# A nanobody against a ubiquinone biosynthesis protein

Target, ubiquinone biosynthesis protein (possibly a single domain): MQELIKKKLFESALKIIPFEGWGPDLLVKAERAVNLPEGIASVLFPSGINDFFEYYIEEIDREMLSVYKDSIGSNLKVHQRIRQCIISRIEVLVRNKSVAARALAFLAMPINYALSLRTLWKTVDLIWYEAGRDQSTDFNYYTKRGLLAGVYSSTILYWINDESENFTETVGFLDRRLEDVHKIYKAKEKFAGVISL

Starting nanobody, numbered sequentially like the target: QVQLQESGGGLVQAGGSLRLSCAASGIDVSISNAAWYRQTPGKQRERIAIIRVLGNTHYVDSVKGRFTISRDDAKNTMYLQMNSLIPEDTAVYYCNLIEPSPVGKENFWGRGTQVTVSS

Structure prediction before any mutation:
């Protein structure tokens, strides 16, 4: 029951956000547009727009994994799985690209920095857990997630302004960022080999 | 409302070719994951080819090299080119579009088109 009402509000809000952004009145307008009882959005999202924004990210994270798991083949290396996971997230977002652009602008506001860091880390941790977990124990926990956060966030920012057919420029950008991570791993191995002498 | 219409099926001799088409309305093929499935009587429906939003394709081993999935975004249509057909390819072929979104993904199916390969 509550989940069905949350979904109805979410669908309504997705239509409003391209024109008005993630404003404080978003939930009231979404509620009214689909004739829900007055005040239901305040019950479901007690912290208002911040709770709703976290719900939005959680739904995107869930759908990203669903699409990723449908697309993943056997015998892929870790970087190929991470690549596919990020691509799958773009597939979820492409229909509502303007909503995603507005979400990035919302998260860029200084008042939202804690929300921004929390949601970024949650998404990165999820990608690493689902796509990266078969890989080496040579990277420490925080280094792996920090590097992935850089690749993920920069790729989404690049994608927002990409008008190329099938987003081929974004795919190229992602591949270059994954190669950058590989270079860092190579440099780390070289340093470790010098120390062991 | 979403409608998918397959066409291009029929009877063909082994070694021949067919091109299946799936015309879509009410859904944008260019931002959907598009797939072809086939089903023989008594067996589960099997995905044989997929083309994703960003253009990458995947095929099951039994059709790889013989079948090619493609789409024409201007016509809102996807295709399956089937070459070097064998009797084992005899099945009902279904087009499938998966619309990913933050609110969930929806599967849309055509009614199917019969392909029969005679020996």
């Amino acid at each position: 029951m509550q989940e069905l009402i949350k979904k109805k509000l979410f669908e309504s809000a997705l239509k409003i956000i391209p024109f008005e952004g993630w404003g404080p009145d978003l939930l009231v307008k979404a509620e009214r547009a689909v004739n829900l009882p007055e005040g239901i959005a305040s019950v479901l999202f007690p912290s208002g727009i911040n709770d709703f924004f976290e719900y939005y990210i959680e739904e995107i994270d869930r759908e990203m994994l669903s699409v990723y798991k449908d697309s993943i083949g056997s015998n892929l290396k870790v970087h190929q799985r991470i690549r596919q996971c990020i691509i799958s997230r773009i597939e979820v977002l492409v229909r509502n690209k303007s909503v995603a652009a507005r979400a990035l602008a919302f998260l860029a506001m200084p008042i939202n920095y804690a929300l921004s860091l929390r949601t970024l880390w949650k998404t990165v941790d999820l990608i690493w857990y689902e796509a990266g977990r078969d890989q080496s124990t040579d990277f420490n926990y925080y280094t792996k997630r920090g590097l992935l956060a850089g690749v993920y966030s920069s790729t989404i920012l690049y994608w927002i302004n990409d008008e190329s057919e099938n987003f081929t420029e974004t795919v190229g950008f992602l591949d270059r960022r994954l190669e950058d991570v590989h270079k860092i791993y190579k440099a780390k191995e070289k340093f470790a080999g010098v120390i062991s002498l | 409302q979403v409608q998918l219409q397959e066409s291009g099926g029929g009877l063909v001799q082994a070694g021949g070719s067919l091109r299946l088409s799936c015309a879509a309305s009410g859904i944008d093929v260019s931002i959907s994951n598009a797939a072809w499935y086939r089903q023989t009587p008594g067996k589960q429906r099997e995905r044989i080819a997929i083309i994703r939003v960003l253009g990458n394709t995947h095929y099951v081993d039994s059709v790889k090299g013989r079948f090619t999935i493609s789409r024409d975004d201007a016509k809102n249509t996807m295709y399956l080119q089937m070459n070097s057909l064998i009797p084992e390819d005899t099945a009902v072929y279904y087009c499938n579009l998966i619309e990913p979104s933050p609110v969930g993904k929806e599967n849309f199916w055509g009614r199917g088109t019969q392909v029969t390969v005679s020996s």

All structures and outcomes here were computed, and none was confirmed by experiment.

## The CDR loops

The first round changed the binder's leucine 54 to asparagine and proline 100 to tryptophan, and the variant came out far behind the starting design in the prediction. Leu54, in CDR2, had rested against the target's Ile87, Phe167 and Val171, while Pro100, in CDR3, had touched target Glu91 and Val92. The variant could not be placed reliably. A polar amide on a greasy patch or an oversized indole could have been responsible.

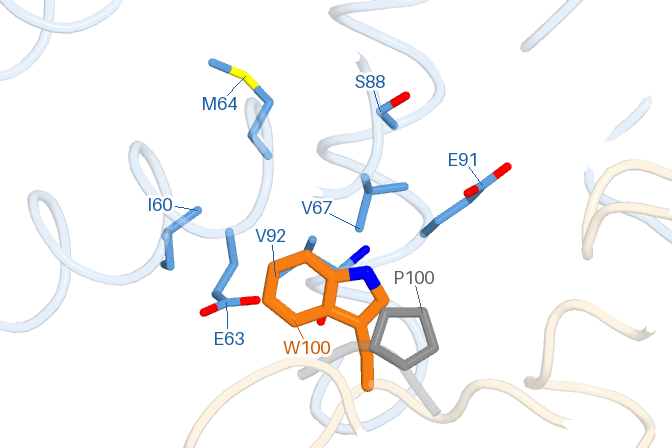
Proline 100 to tryptophan, overlaid on the parent's pose near target Val67, Glu91 and Val92, with the old side chain gray, the new one orange and target residues blue. Each close-up shows one of several predicted models, with close polar atoms joined by dashes; a bond that most other predictions lack is treated as absent in the text.

Changing valine 29 to isoleucine and valine 103 to phenylalanine was predicted to weaken binding greatly. Val29, in CDR1, had no consistent partner, whereas Val103, in CDR3, lay against the target's Phe10 and Glu11. With no trustworthy pose to inspect, crowding by the new ring or a disturbed CDR1 remained guesses.

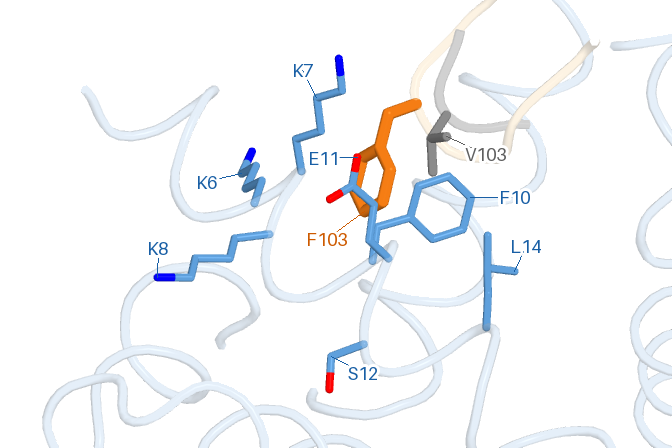
Valine 103 to phenylalanine, overlaid on the parent's pose beside target Phe10, Glu11 and Leu14.

Asparagine 33 to serine, paired with valine 53 to histidine, also fell far behind in the prediction. Both original residues had met the target's Glu91, Asn33 from CDR1 through a hydrogen bond and Val53 from CDR2 through packing. The variant's position was uncertain. Serine may have been too short to keep the bond, or histidine a poor substitute for a compact aliphatic group.

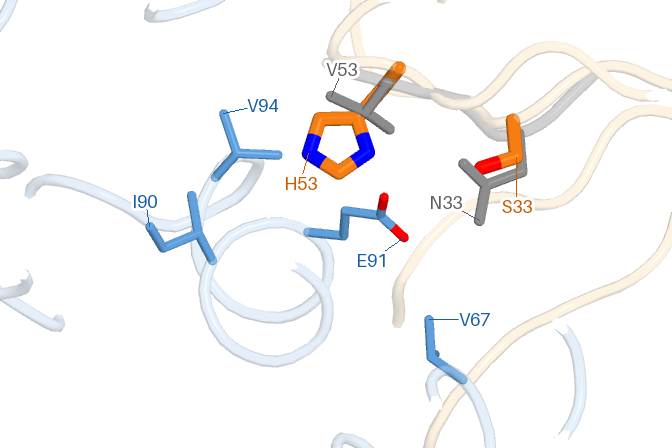
Asparagine 33 to serine and valine 53 to histidine, overlaid on the parent's pose near target Glu91 and Val94.

The next round changed leucine 54 to glutamate and proline 102 to glutamine, which was predicted to diminish binding sharply. Pro102, in CDR3, had nestled among the target's Phe10, Ile60 and Val92, so both changes put polar groups onto hydrophobic surfaces. No dependable complex emerged, plausibly because burying such groups costs them their contact with water.

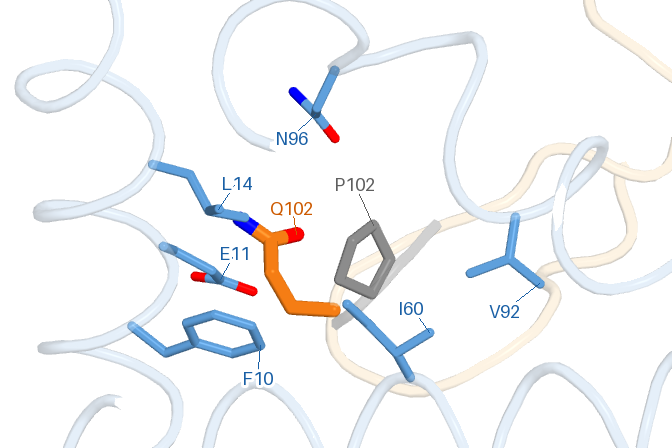
Proline 102 to glutamine, overlaid on the parent's pose among target Phe10, Ile60 and Val92.

## CDR2 and the tip of CDR3

Arginine 52 to lysine, made alone, was predicted to weaken binding severely. Arg52, in CDR2, had lain against the target's Ser71 and Glu91 and formed a salt bridge with the latter. Lysine kept the charge yet gave no reliable pose, suggesting that arginine's reach or its broad, hydrogen-bonding guanidinium group mattered.

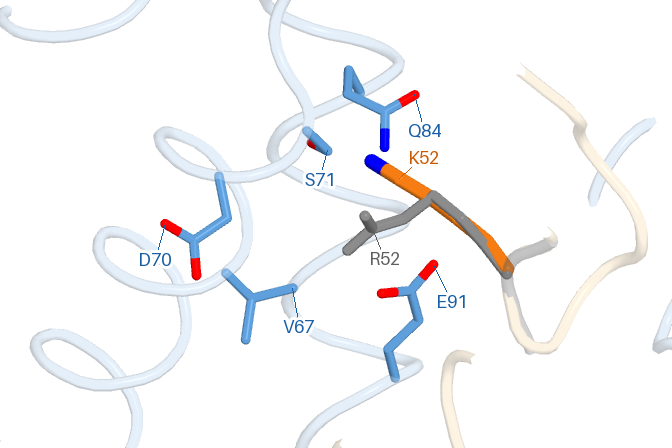
Arginine 52 to lysine, overlaid on the parent's pose near target Asp70, Ser71 and Glu91.

With leucine 54 changed to lysine and glycine 104 to alanine, the design came out far behind in the prediction. Gly104, in CDR3, had only grazed the target's Glu63, and the variant could not be docked with certainty. Every polar replacement of Leu54 had now fared badly, consistent with its hydrophobic surroundings, although each had come with a second change.

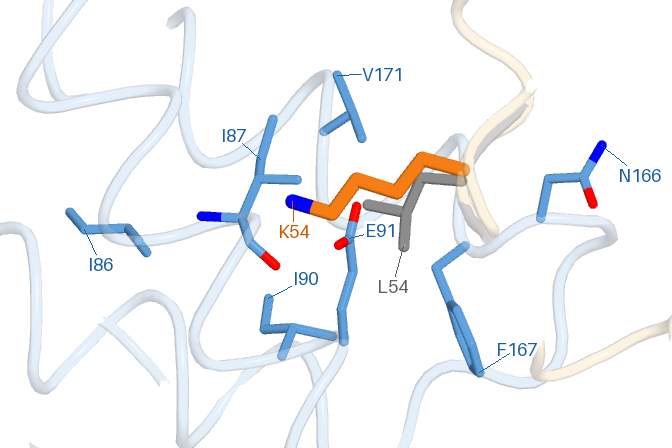
Leucine 54 to lysine, overlaid on the parent's pose facing target Ile87, Phe167 and Val171.

A single change of arginine 52 to asparagine was predicted to diminish binding greatly. The short, neutral amide could not reproduce the salt bridge to target Glu91, and the binder's placement was again unresolved. As with lysine, the missing guanidinium was a likely cause.

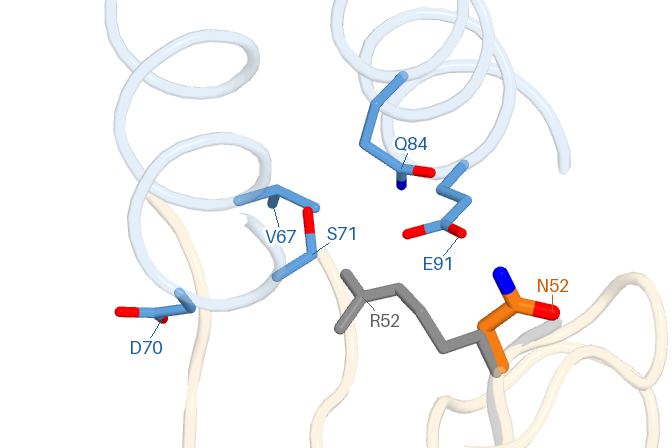
Arginine 52 to asparagine, overlaid on the parent's pose near target Asp70, Ser71 and Glu91.

Proline 102 to valine left predicted binding about the same, and the parent was kept. Valine retained the target's Phe10 and Ile60 but traded Val92 for Leu14, while binder Leu54 picked up target Ile90. The site seemed to accept a small hydrophobic residue without needing proline's ring.

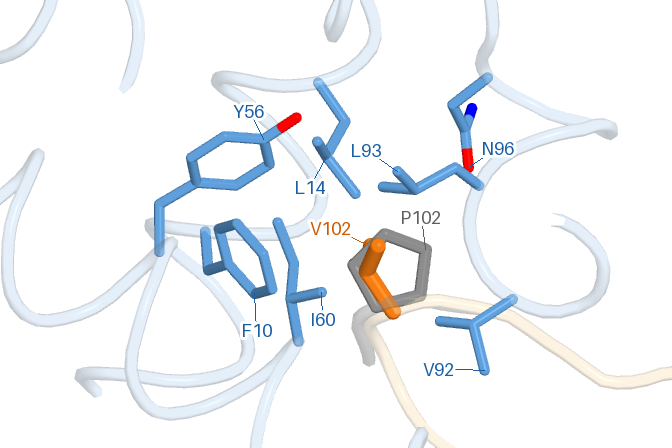
Proline 102 to valine, with target Phe10, Leu14, Ile60 and Val92.

Valine 53 to isoleucine was predicted to strengthen binding, and this variant became the parent. Ile53 stayed against the target's Glu91 and also reached Val94. Elsewhere, binder Leu54 gained target Ile90, and binder Arg52 lost its packing against target Ser71. The extra carbon probably helped by covering more nonpolar surface on the helix.

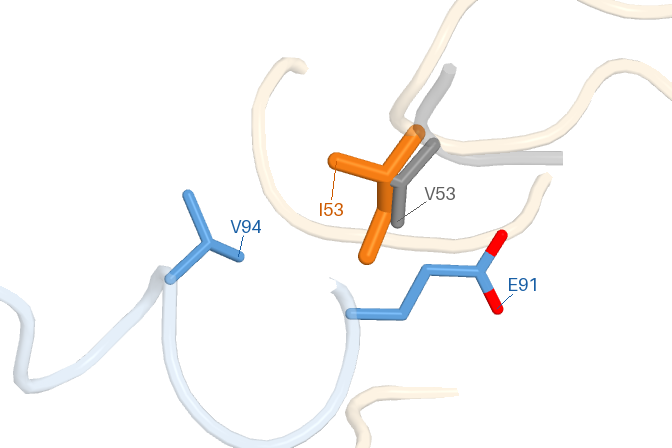
Valine 53 to isoleucine, with target Glu91 and Val94.

## The face around target Val67 and Asp70

Asparagine 56 to serine together with proline 100 to isoleucine came out ahead in the prediction, and both changes were carried forward. In CDR2, the binder's Asn56 had only brushed target Gln84, and serine found no lasting partner. Ile100 kept the target's Val92 and exchanged Glu91 for Val67. Seating an aliphatic side chain between valines was a plausible source of the gain, but neither change was tested alone.

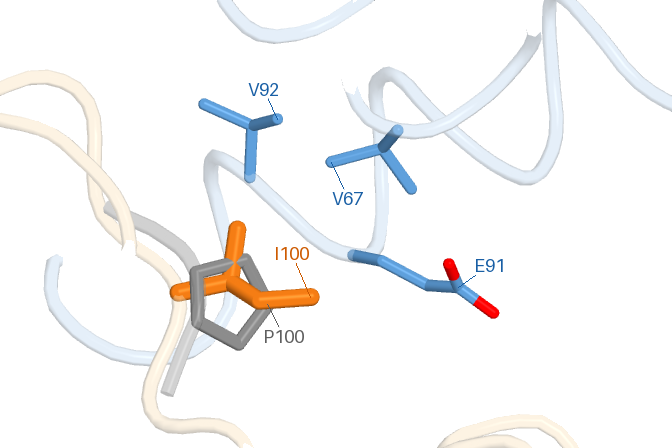
Proline 100 to isoleucine, with target Val67, Glu91 and Val92.

Lysine 105 to arginine made no appreciable difference to predicted binding and was not adopted. Both versions of this CDR3 residue hydrogen-bonded to the target's Ser66, touched Val67 and formed a salt bridge with Asp70. Arginine added only some packing against Ser66, so the two appeared interchangeable here.

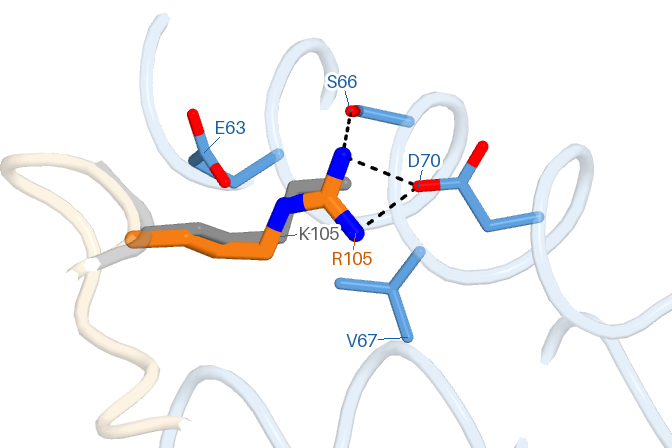
Lysine 105 to arginine, with target Ser66, Val67 and Asp70.

Changing arginine 52 to leucine and glycine 55 to arginine was predicted to weaken binding substantially. In this parent, Arg52 had hydrogen-bonded to the target's Ser71 and Ser88 and paired with Glu91, whereas leucine merely leaned on Ser71. Arg55, in CDR2, lay against target Asn166, which glycine had scarcely reached. Binder Leu54 lost target Val171, and binder Asp73 was no longer near the like-charged target Glu165. Losing Arg52's polar bonds was the likelier cause, given the earlier single changes there.

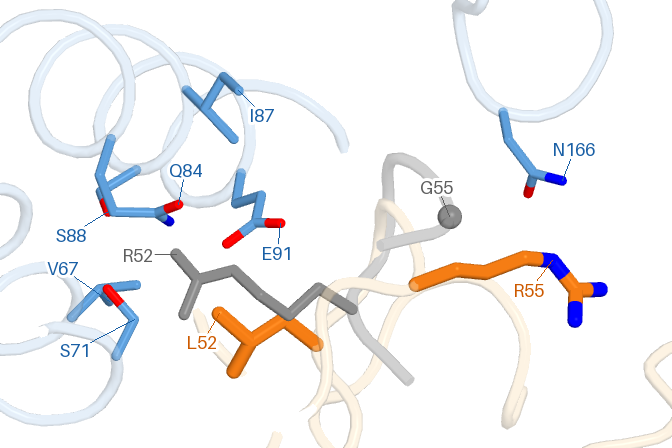
Arginine 52 to leucine and glycine 55 to arginine, with target Ser71, Ser88, Glu91 and Asn166.

The following round changed histidine 58 to glutamine and lysine 105 to glutamine. The pair was predicted to boost binding and became the parent. His58, in CDR2, had lacked a regular partner, but Gln58 lay against the target's Ser71 and hydrogen-bonded to its backbone. Gln105 gave up target Asp70 and Val67, kept the bond to Ser66 and added one to Glu63.

The binder's arginines rearranged as well. Framework Arg47 formed a salt bridge with target Asp70, and Arg52 left Glu91 to engage Asp70's side chain and backbone, while binder Leu54 lost target Val171. Removing the lysine may have freed Asp70 for the arginines, though the gain could not be assigned to either change.

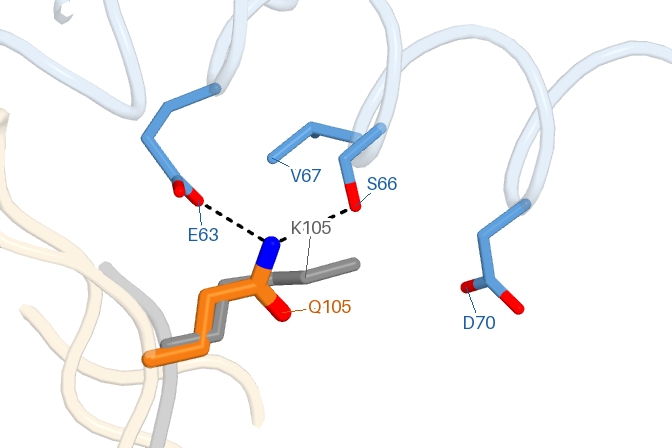
Lysine 105 to glutamine, with target Glu63, Ser66, Val67 and Asp70.

## The rim of the interface and the CDR3 contacts

Isoleucine 31 to proline, combined with proline 102 to valine, finished level with the parent in the prediction and was set aside. Pro31, in CDR1, kept the contact with target Val94 and the backbone hydrogen bond to Arg95, but no longer packed against that arginine. Val102 held the target's Phe10 and Ile60 and gained Leu14 at the expense of Tyr56 and Val92. Binder Ser101 came to touch target Arg95, and binder Leu54 lost target Ile87. Gains and losses apparently balanced.

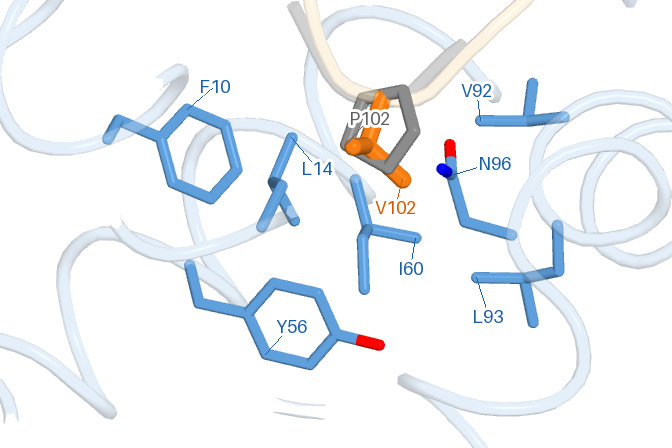
Proline 102 to valine, with target Phe10, Leu14, Tyr56, Ile60 and Val92.

Predicted binding was essentially unchanged by glycine 55 to asparagine, so glycine stayed. Asn55 made fuller contact with the target's Asn166, but the binder's framework Arg71 lost its hydrogen bond to that same residue. One contact may simply have replaced the other.

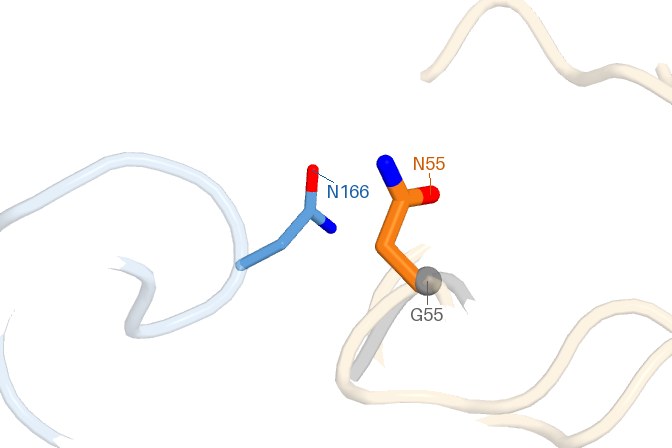
Glycine 55 to asparagine, with target Asn166.

Valine 103 to leucine also came out about even in the prediction, leaving the parent in place. Leucine preserved the backbone hydrogen bond to the target's Lys7 and the packing against Phe10 and Glu11, and it extended to Leu14. The contacts did not explain why this added reach brought no benefit.

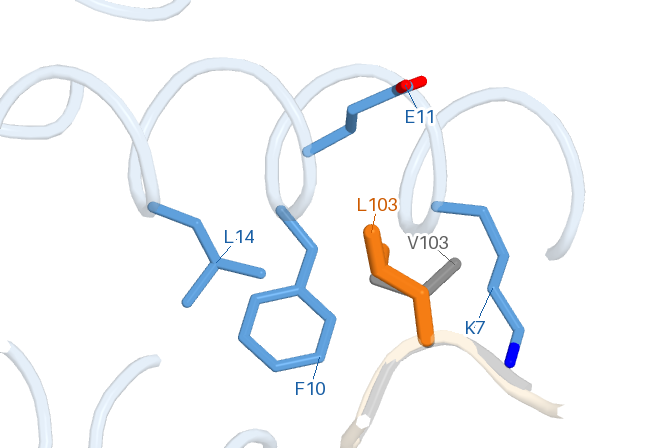
Valine 103 to leucine, with target Lys7, Phe10, Glu11 and Leu14.

Arginine 52 to threonine with glutamine 105 to arginine was predicted to diminish binding markedly. Thr52 hydrogen-bonded to the target's Glu91 but abandoned Asp70 and Ser71. Arg105 kept target Ser66, lost Glu63 and took up a salt bridge with Asp70, while binder Arg47 exchanged its own bridge for a bond to Asp70's backbone. Because arginine at 105 had been tolerated earlier, losing Arg52 was the stronger suspect.

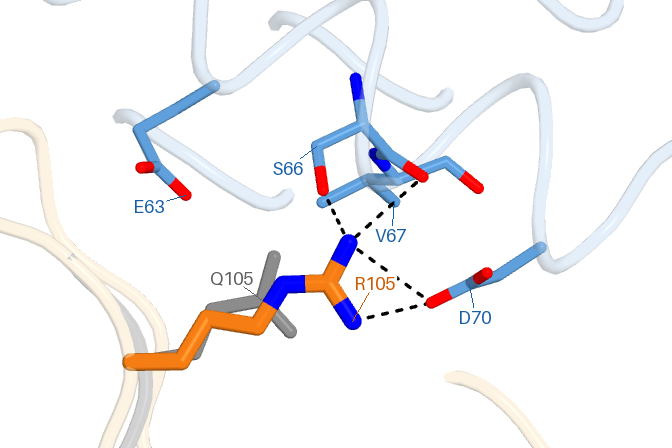
Glutamine 105 to arginine, with target Glu63, Ser66, Val67 and Asp70.

## What the target wants from a binder

The best design carried valine 53 to isoleucine, asparagine 56 to serine, histidine 58 to glutamine, proline 100 to isoleucine and lysine 105 to glutamine. It came out far ahead of the start in the prediction, with a confidently modeled interface.

Final sequence: QVQLQESGGGLVQAGGSLRLSCAASGIDVSISNAAWYRQTPGKQRERIAIIRILGSTQYVDSVKGRFTISRDDAKNTMYLQMNSLIPEDTAVYYCNLIEISPVGQENFWGRGTQVTVSS

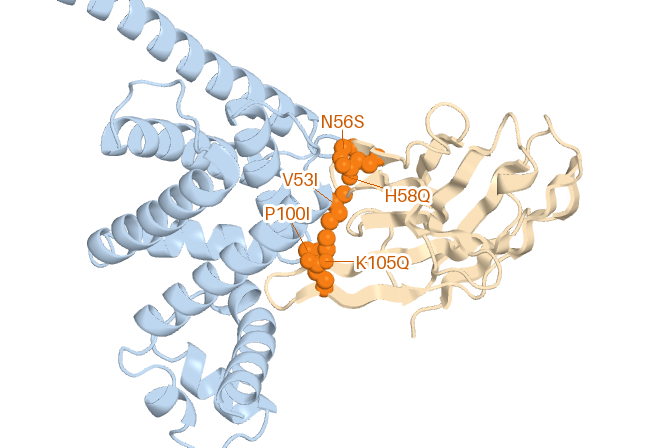
The final complex, with the target pale blue, the binder pale orange and the side chains that differ from the start as orange spheres.

The predictions favored aliphatic side chains on the target's hydrophobic patches: binder Ile53 against Val94, Leu54 against Ile87, Ile90 and Phe167, and Ile100 between Val67 and Val92. Around target Phe10, they accepted proline or valine at binder position 102 and valine or leucine at 103.

Among polar contacts, they most clearly favored arginine at 52, which ended up sharing target Asp70 with binder Arg47. Glutamines at 58 and 105, favored as a pair, supplied hydrogen bonds to target Ser71 and to Glu63 and Ser66, respectively. Target Arg95 was held by a salt bridge from binder Glu99 and by hydrogen bonds from Ile31, Ser32 and Ile100, although Glu99 and Ser32 were never varied.

Above all, the predictions argued against replacing Arg52, even with lysine. With less certainty, since these changes came in pairs, they disfavored polar or charged residues at 54 and 102 and aromatic rings at 53, 100 and 103.